The target is a DUF2283 domain-containing protein.

Target sequence: MRIKVDLESDALYFRLSEDEIEESEEVTKGIIIDYSKAGKVIGVEILNVKERFTLDELSKLNVELPTVAVK

Starting nanobody (VHH), numbered sequentially along the chain: EVQLVESGGGVVQPGGSLRLSCAASGFTFSKNTMSWVRQAPGKGPEWVSSIRRSSFVTLYADSVKGRFTISRDNSKNTLYLQMNSLRPEDTALYYCAKEKGLNRVYEYSSQGTLVTVSS

A model of the two together, with the target as the first chain:
């Protein structure tokens, strides 16, 4: 998973998989979902990031991983 | 006023490469989806490629996938199209356009730059 915050373009992108984007849909204002050919959600673009988040919120990343064994 | 000015067209042999540029002004370039569109002689406009504001999302027509690369430099308000492995069917007037939304509806477009691919 890759995450990019671009303050110049006022956008946040979650690349959930590296599959090729086949189709895109703006599901609500400023939220765009990208789909693979198989219909899988592979990307999420959030627009108007400065309006939605403070700089403090954007500077923090908390990842809560499962406690189960990974092997 | 919105201005889009292309450059980089010319005559190349099949298998050759060209890089097109589109200089933009009069709008907030970094917040807009930009596209390349081409029009071959006697044909209607054909969408070639689009790039959304984040540059993570690039889209290509099937006919150019793997050969063309769209990019942008938001600090220079410039859109690019790198065209490799050119074919005679790529011969067209190429122009850049500012999209309105996601549906390849163009709010403004430029006059274009001619690309001719011939032996």
């Amino acid at each position: 998973m890759r995450i990019k915050v671009d303050l110049e373009s006022d956008a946040l992108y979650f690349r959930l998989s590296e599959d090729e984007i086949e189709e895109s849909e703006e599901v609500t204002k400023g939220i765009i979902i990208d789909y693979s050919k198989a219909g899988k959600v592979i990307g999420v673009e959030i627009l108007n990031v400065k309006e939605r988040f403070t700089l403090d919120e954007l500077s923090k990343l908390n990842v809560e991983l499962p406690t189960v064994a990974v092997k | 006023e919105v201005q889009l000015v292309e450059s980089g067209g010319g005559v190349v042999q099949p298998g050759g490469s060209l890089r097109l540029s589109c200089a933009a002004s009069g709008f907030t370039f970094s917040k807009n989806t930009m596209s390349w569109v081409r029009q071959a002689p006697g044909k209607g406009p054909e969408w070639v490629s689009s790039i959304r504001r984040s540059s993570f999302v690039t889209l290509y027509a099937d006919s150019v996938k793997g050969r063309f690369t769209i990019s942008r430099d938001n600090s220079k308000n410039t859109l690019y199209l790198q065209m490799n492995s050119l074919r005679p069917e790529d011969t067209a007037l190429y122009y850049c356009a500012k999209e309105k939304g996601l549906n390849r509806v163009y709010e403004y477009s430029s006059q274009g730059t001619l690309v001719t691919v011939s032996s």

Nothing here is measured: all structures and outcomes are computed predictions.

## Trial 1: Ser30 and Arg52

Does p.Ser30Leu + p.Arg52Val make the nanobody bind more strongly? No, predicted binding weakens. In the starting binder, Ser30 of the first binding loop, CDR1, rests against target Ser9, while Arg52 of CDR2 forms salt bridges with target strand residues Asp34 and Glu45. The variant cannot be placed reliably on the target. Losing that charge pairing is a plausible cause, though this trial cannot separate the two substitutions.

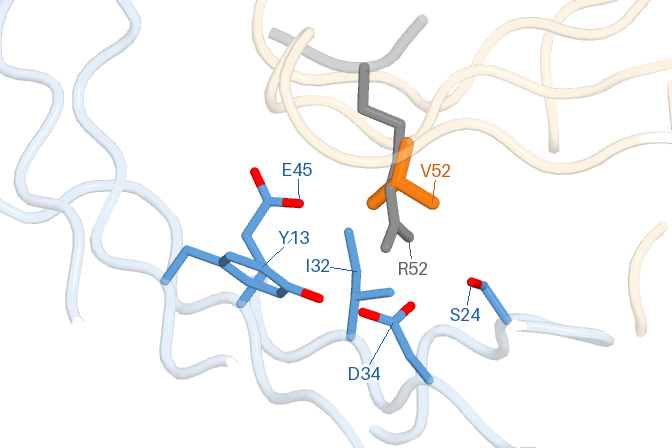
The binder's p.Arg52Val, with the old side chain in gray, the new one in orange and target residues, including Asp34 and Glu45, in blue. Here and below, any dashes link polar atoms that lie close in one sampled model; a bond that most other predictions lack is treated as absent in the text.

## Trial 2: Val57

Should p.Val57Tyr be avoided? Yes, modelled binding drops below that of the starting design. The binder's Val57, in CDR2, lies against target Tyr13 and Ile21. With tyrosine, no dependable arrangement of the complex emerges, perhaps because a large ring does not fit where valine sits.

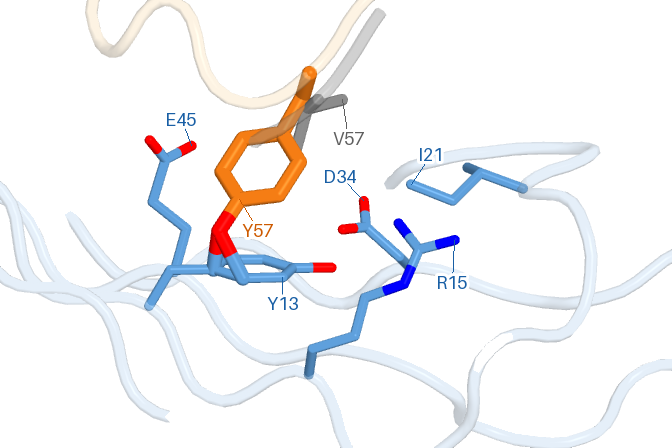
The p.Val57Tyr substitution beside target Tyr13, Arg15 and Ile21.

## Trial 3: Asn103

Is p.Asn103Lys deleterious to binding? No, it is predicted to be about neutral. Neither asparagine nor lysine at this CDR3 position keeps a lasting contact with the target, so the added positive charge apparently finds no partner. We stay with the starting design.

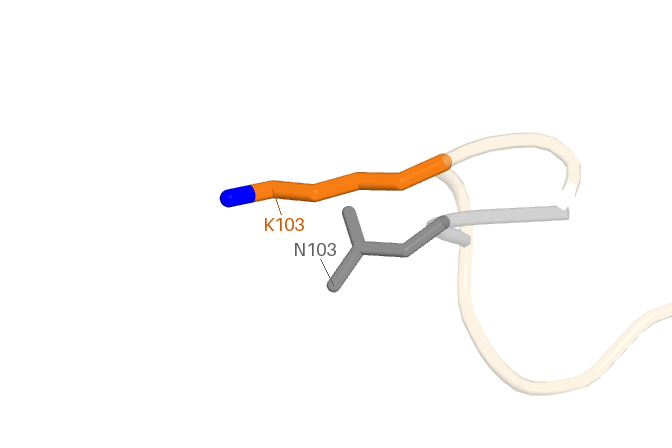
The p.Asn103Lys substitution, with no target residue near enough to be drawn.

## Trial 4: Arg52 and Leu102

What should we expect of p.Arg52Asn + p.Leu102Asn? Probably diminished binding. Asparagine lacks the charge and reach with which binder Arg52 engages target Asp34 and Glu45. It is also more polar than the CDR3 leucine, which leans on target Glu25 and Ile32. Either loss could matter, and the variant's position on the target is too uncertain to tell us more.

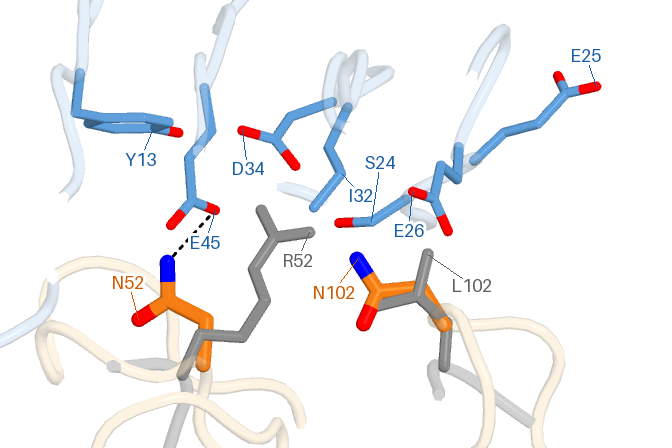
The p.Arg52Asn + p.Leu102Asn pair with target Glu25, Ile32, Asp34 and Glu45.

## Trial 5: Ser30 and Lys31

Does binding survive p.Ser30Leu + p.Lys31Tyr intact? Yes, computed binding is about the same. In CDR1, Leu30 keeps the serine's contact with target Ser9 and also reaches Glu8. Binder Tyr31 settles against target Ser9, where lysine only grazes Ser9 and Asp10. Meanwhile, binder Val57 loses touch with target Ile21.

Extra bulk on this target loop brings no net gain, so the starting design remains the best design so far. Because Leu30 is tolerated here, suspicion for the first trial falls on p.Arg52Val.

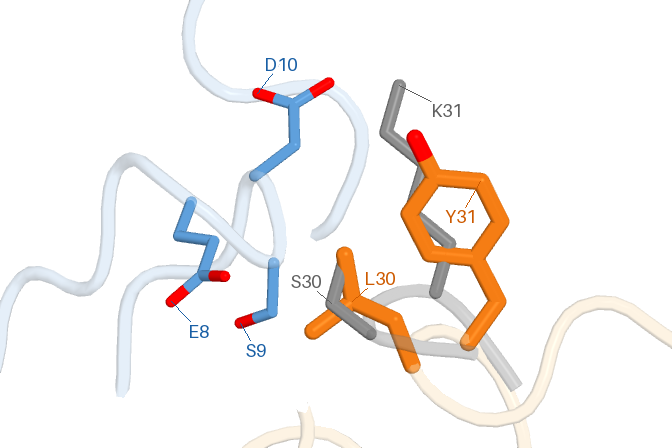
The p.Ser30Leu + p.Lys31Tyr pair beside target Glu8, Ser9 and Asp10.

## Trial 6: Arg53 and Val57

Does p.Arg53Leu + p.Val57Lys bring about stronger binding than the best design so far? No, binding is predicted to weaken, and the complex becomes poorly defined. The binder's Arg53, in CDR2, hydrogen-bonds to the backbone of target Ser9 and lies against Ser9 and Leu47. A leucine side chain cannot make that bond, while lysine at 57 brings length and charge to a largely nonpolar contact with target Tyr13 and Ile21. Either could be responsible.

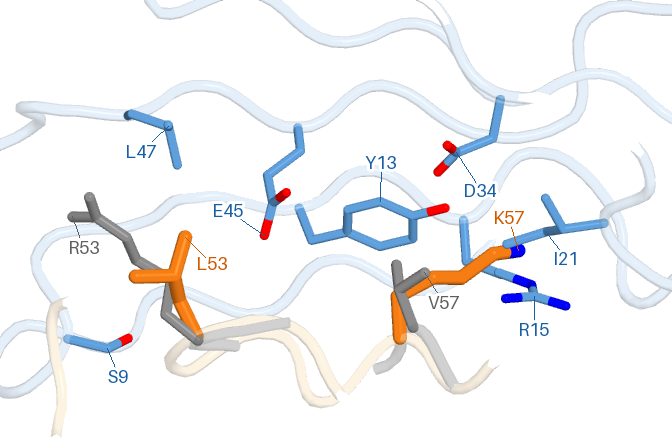
The p.Arg53Leu + p.Val57Lys variant laid onto the earlier design's pose, with target Ser9, Tyr13, Ile21 and Leu47.

## Trial 7: Lysine at 52

Should we steer clear of p.Arg52Lys? Yes, predicted binding drops. Lysine keeps the positive charge, yet the binder finds no convincing placement. Arginine's longer side chain ends in a broad guanidinium group, which may span target Asp34 and Glu45 in a way that lysine's amino group cannot.

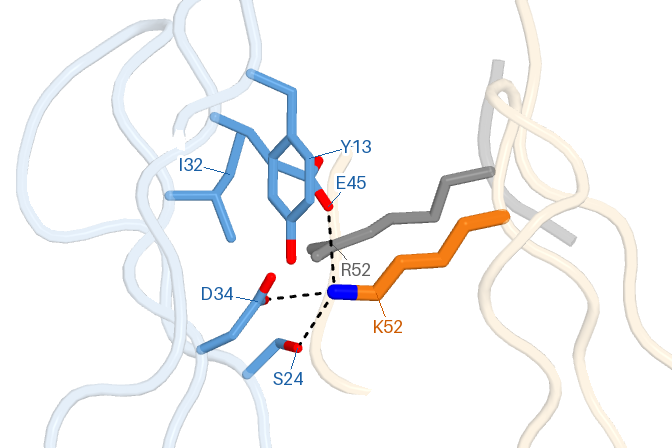
The p.Arg52Lys substitution near target Asp34 and Glu45.

## Trial 8: Threonine at 52

Is p.Arg52Thr deleterious to binding? Yes, according to the prediction. Threonine can form hydrogen bonds, but it is short and neutral, so it presumably leaves target Asp34 and Glu45 without the partner that arginine provides. There is no trustworthy complex in which to check this.

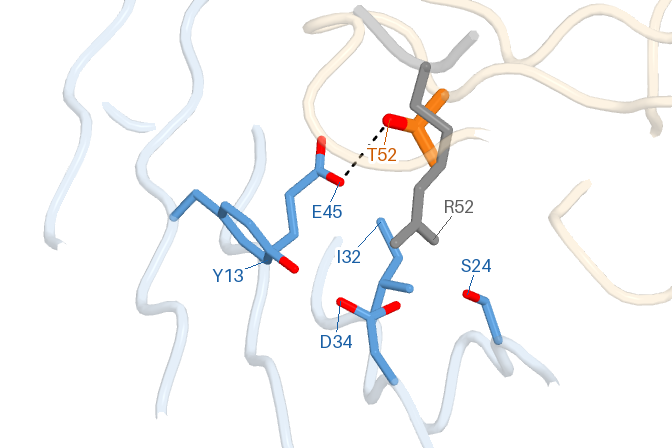
The p.Arg52Thr substitution with target Ser24, Asp34 and Glu45.

## Trial 9: Tyrosine at 52

What is the expected outcome of p.Arg52Tyr? Probably weaker binding than the starting design's. Tyrosine offers size and a hydroxyl group, but no positive charge for target Asp34 and Glu45, and the binding geometry is again unresolved. Taken together, the substitutions here suggest that both arginine's charge and its shape matter.

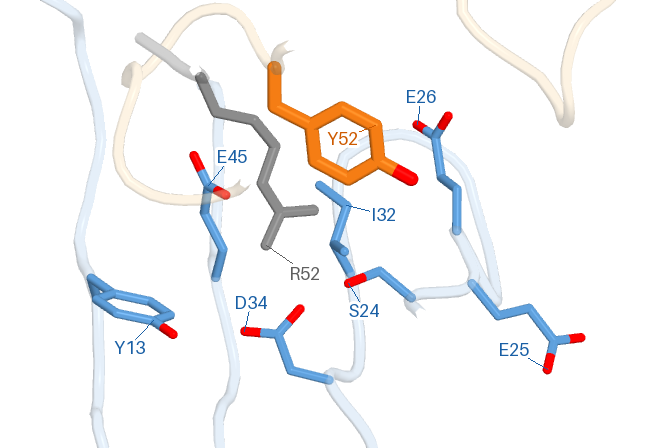
The p.Arg52Tyr substitution among target Tyr13, Ile32, Asp34 and Glu45.

## Trial 10: Ser55 and Val57

Does binding survive p.Ser55Gly + p.Val57Ala intact? Yes, and it is predicted to improve. Position 55 of CDR2 has no persistent target contact as either serine or glycine. Binder Ala57 still touches target Tyr13 but gives up valine's contact with Ile21. Elsewhere, binder Ser30 gains a backbone hydrogen bond to target Ser9, binder Lys65 rests against target Glu20, and binder Asp62 approaches target Glu22, a potentially repulsive pairing.

Glycine's backbone freedom or alanine's smaller size may let the binder seat itself better, but we cannot credit either alone. Both substitutions are carried forward in the best design so far.

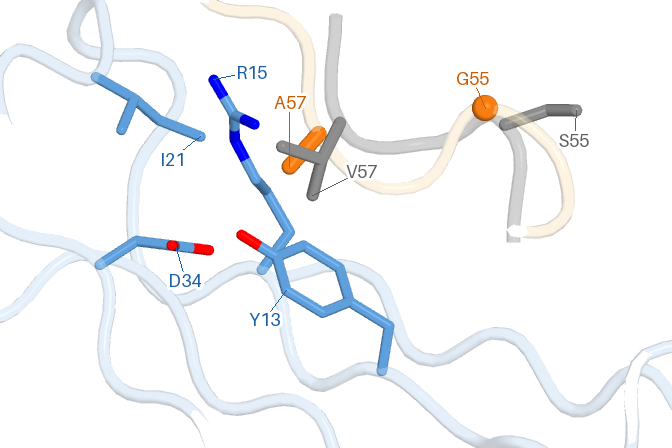
The p.Ser55Gly + p.Val57Ala pair with target Tyr13, Arg15, Ile21 and Asp34.

## Trial 11: Tryptophan at 56

Does p.Phe56Trp bring about stronger binding than the best design so far? Yes, stronger binding is predicted. Phenylalanine at this CDR2 position contacts target Lys4, Asp6, Leu12 and Tyr13. Tryptophan keeps Lys4 and Tyr13, trades the others for target Arg2 and Ile3, and adds a backbone hydrogen bond with target Arg15. Its broader ring probably covers these strands better, since even charged residues offer nonpolar stems to lie on. We keep Trp56.

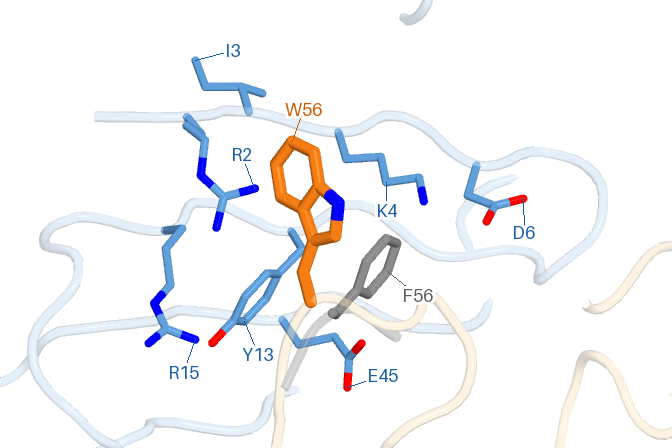
The p.Phe56Trp substitution with target Arg2, Ile3, Lys4, Asp6, Tyr13 and Arg15.

## Trial 12: Aspartate at 56

Should p.Trp56Asp be avoided? Yes, modelled binding drops sharply. You might imagine aspartate pairing with target Arg2, Lys4 or Arg15, but no reliable complex results. This patch seems to reward a broad aromatic surface, which a small acid cannot supply despite its complementary charge.

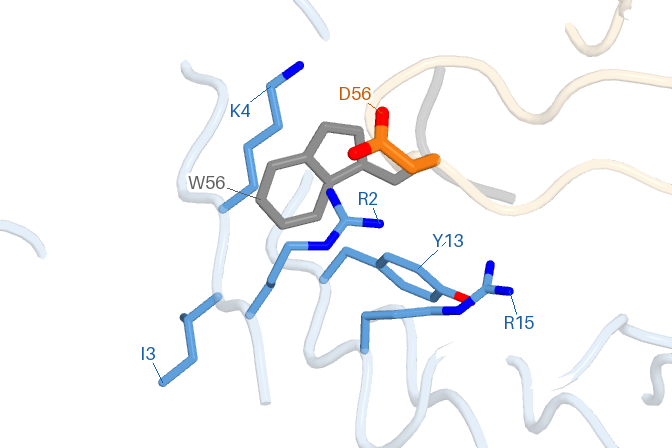
The p.Trp56Asp variant laid onto the earlier design's pose, beside target Arg2, Lys4, Tyr13 and Arg15.

## Trial 13: Isoleucine at 102

Is p.Leu102Ile deleterious to binding? No, it is computed to be advantageous. From this CDR3 position, both isomers touch target Ser24, Glu25, Glu26 and Ile32, and elsewhere binder Lys31 now sits against target Ser9. The unchanged local contacts do not explain the gain, although isoleucine's branching nearer the backbone may steady the loop or refine the fit. Ile102 joins the best design so far.

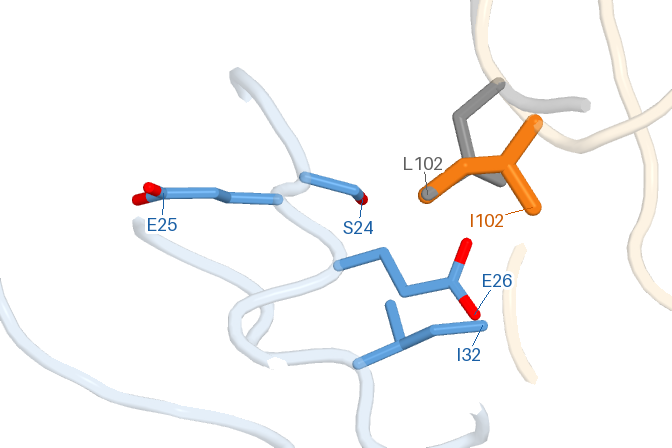
The p.Leu102Ile substitution against target Ser24, Glu25, Glu26 and Ile32.

## Trial 14: Tyrosine at 102

What is the expected outcome of p.Ile102Tyr? Probably greatly diminished binding. Tyrosine retains the contacts with target Glu26 and Ile32 but loses those with Ser24 and Glu25. Its long, flat side chain seems unable to follow this surface as a compact aliphatic one does, so isoleucine stays.

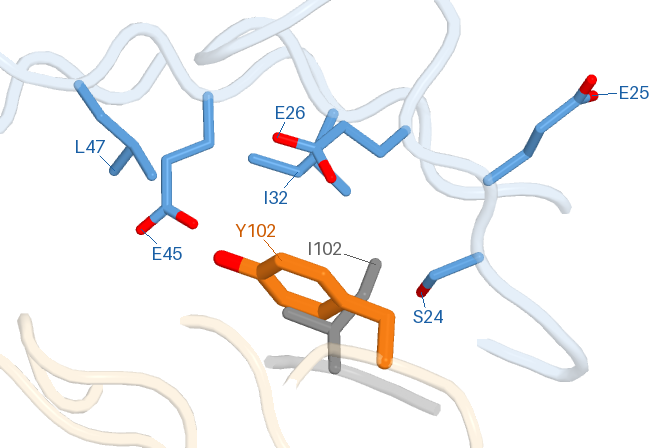
The p.Ile102Tyr substitution with target Ser24, Glu25, Glu26 and Ile32.

## Trial 15: Methionine at 54

Does binding come through p.Ser54Met intact? Yes, it is predicted to be roughly unchanged. The binder's Ser54, in CDR2, makes a backbone hydrogen bond to target Lys4 and touches Lys4 and Asp6. Methionine preserves all this and extends to target Ala11, Leu12 and Tyr13. The wider contact brings no clear benefit, possibly because ordering a flexible side chain has a cost. We retain serine.

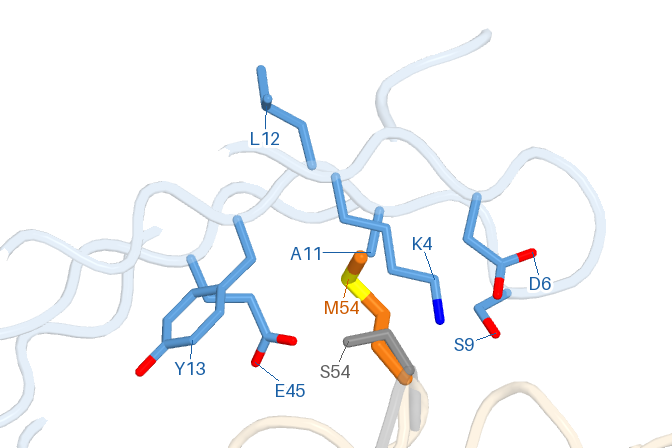
The p.Ser54Met substitution among target Lys4, Asp6, Ala11, Leu12 and Tyr13.

## Trial 16: Arginine at 54

Does p.Ser54Arg strengthen binding beyond the best design so far? No, predicted binding is far weaker. Where serine sits against target Lys4 and Asp6, arginine leaves the binder without a well-defined position. Since methionine is tolerated, length alone is an unlikely explanation. The bulky charged tip may be hard to accommodate, or it may be repelled by target Lys4.

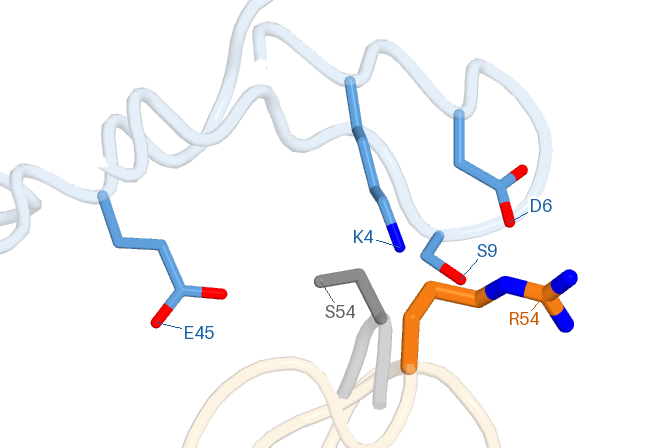
The p.Ser54Arg substitution near target Lys4, Asp6, Ser9 and Glu45.

## Trial 17: Lysine at 52 in a new setting

Should p.Arg52Lys be avoided now that the surrounding loops have changed? Yes, computed binding falls steeply. In the best design so far, Arg52 hydrogen-bonds to target Ser24 and lies against target Ile32, besides bridging Asp34 and Glu45. Lysine again yields no credible placement, which supports the inference that charge alone cannot sustain this network.

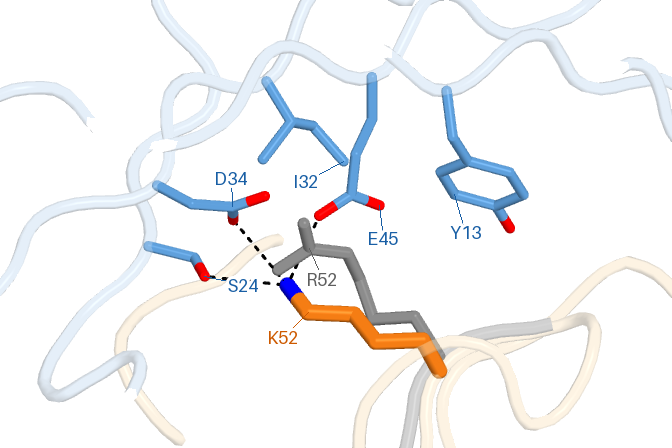
The p.Arg52Lys substitution with target Ser24, Ile32, Asp34 and Glu45.

## Trial 18: Leu59

Is p.Leu59Asp deleterious to binding? Yes, the prediction is that it is severely so. The binder's Leu59, on the strand just after CDR2, rests on target Ile21 and Glu23. With aspartate, the arrangement of the complex becomes uncertain. The substitution likely removes a nonpolar contact while bringing negative charge to an already acidic stretch of the target.

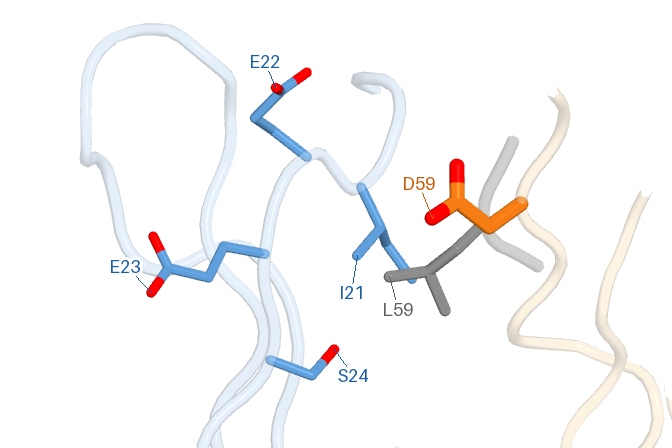
The p.Leu59Asp substitution beside target Ile21, Glu22, Glu23 and Ser24.

## What does this target want from a binder?

The best design overall carries p.Ser55Gly + p.Phe56Trp + p.Val57Ala + p.Leu102Ile. It is predicted to bind far better than the starting nanobody, with moderate confidence in the modelled interface.

Final sequence: EVQLVESGGGVVQPGGSLRLSCAASGFTFSKNTMSWVRQAPGKGPEWVSSIRRSGWATLYADSVKGRFTISRDNSKNTLYLQMNSLRPEDTALYYCAKEKGINRVYEYSSQGTLVTVSS

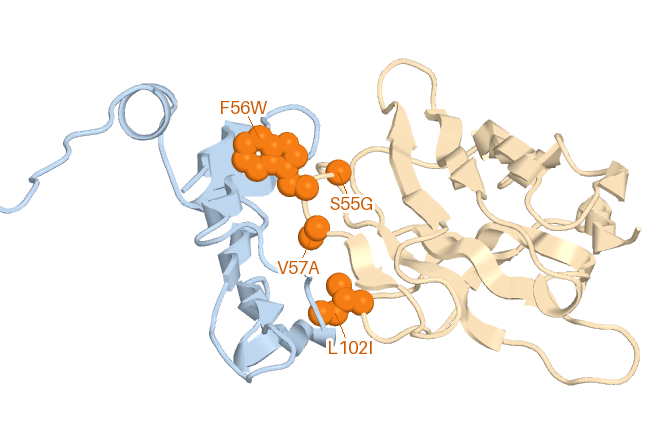
The whole final complex, with the target in pale blue, the binder in pale orange and the side chains that differ from the start as orange spheres.

The predictions favor arginine at binder position 52, paired with target Asp34 and Glu45. Around it they favor well-fitted nonpolar side chains: tryptophan at 56 across target Arg2, Ile3, Lys4 and Tyr13, leucine at 59 against target Ile21 and Glu23, and isoleucine at 102 against target Ser24 to Glu26 and Ile32. Small residues at binder positions 55 and 57 are favored as a pair, and serine or methionine serves at 54. The binder's Ser30, Lys31 and Arg53 hold the target loop around Ser9. Leucine and tyrosine together are tolerated at 30 and 31, while Arg53 seems worth keeping, though it is never tested alone.

The predictions argue against replacing the binder's Arg52, even with lysine, and against aspartate at 56 or 59, arginine at 54, and tyrosine at 57 or 102. On this highly charged target, they favor side chains that fit the local shape over those that merely add an opposite charge or touch more residues.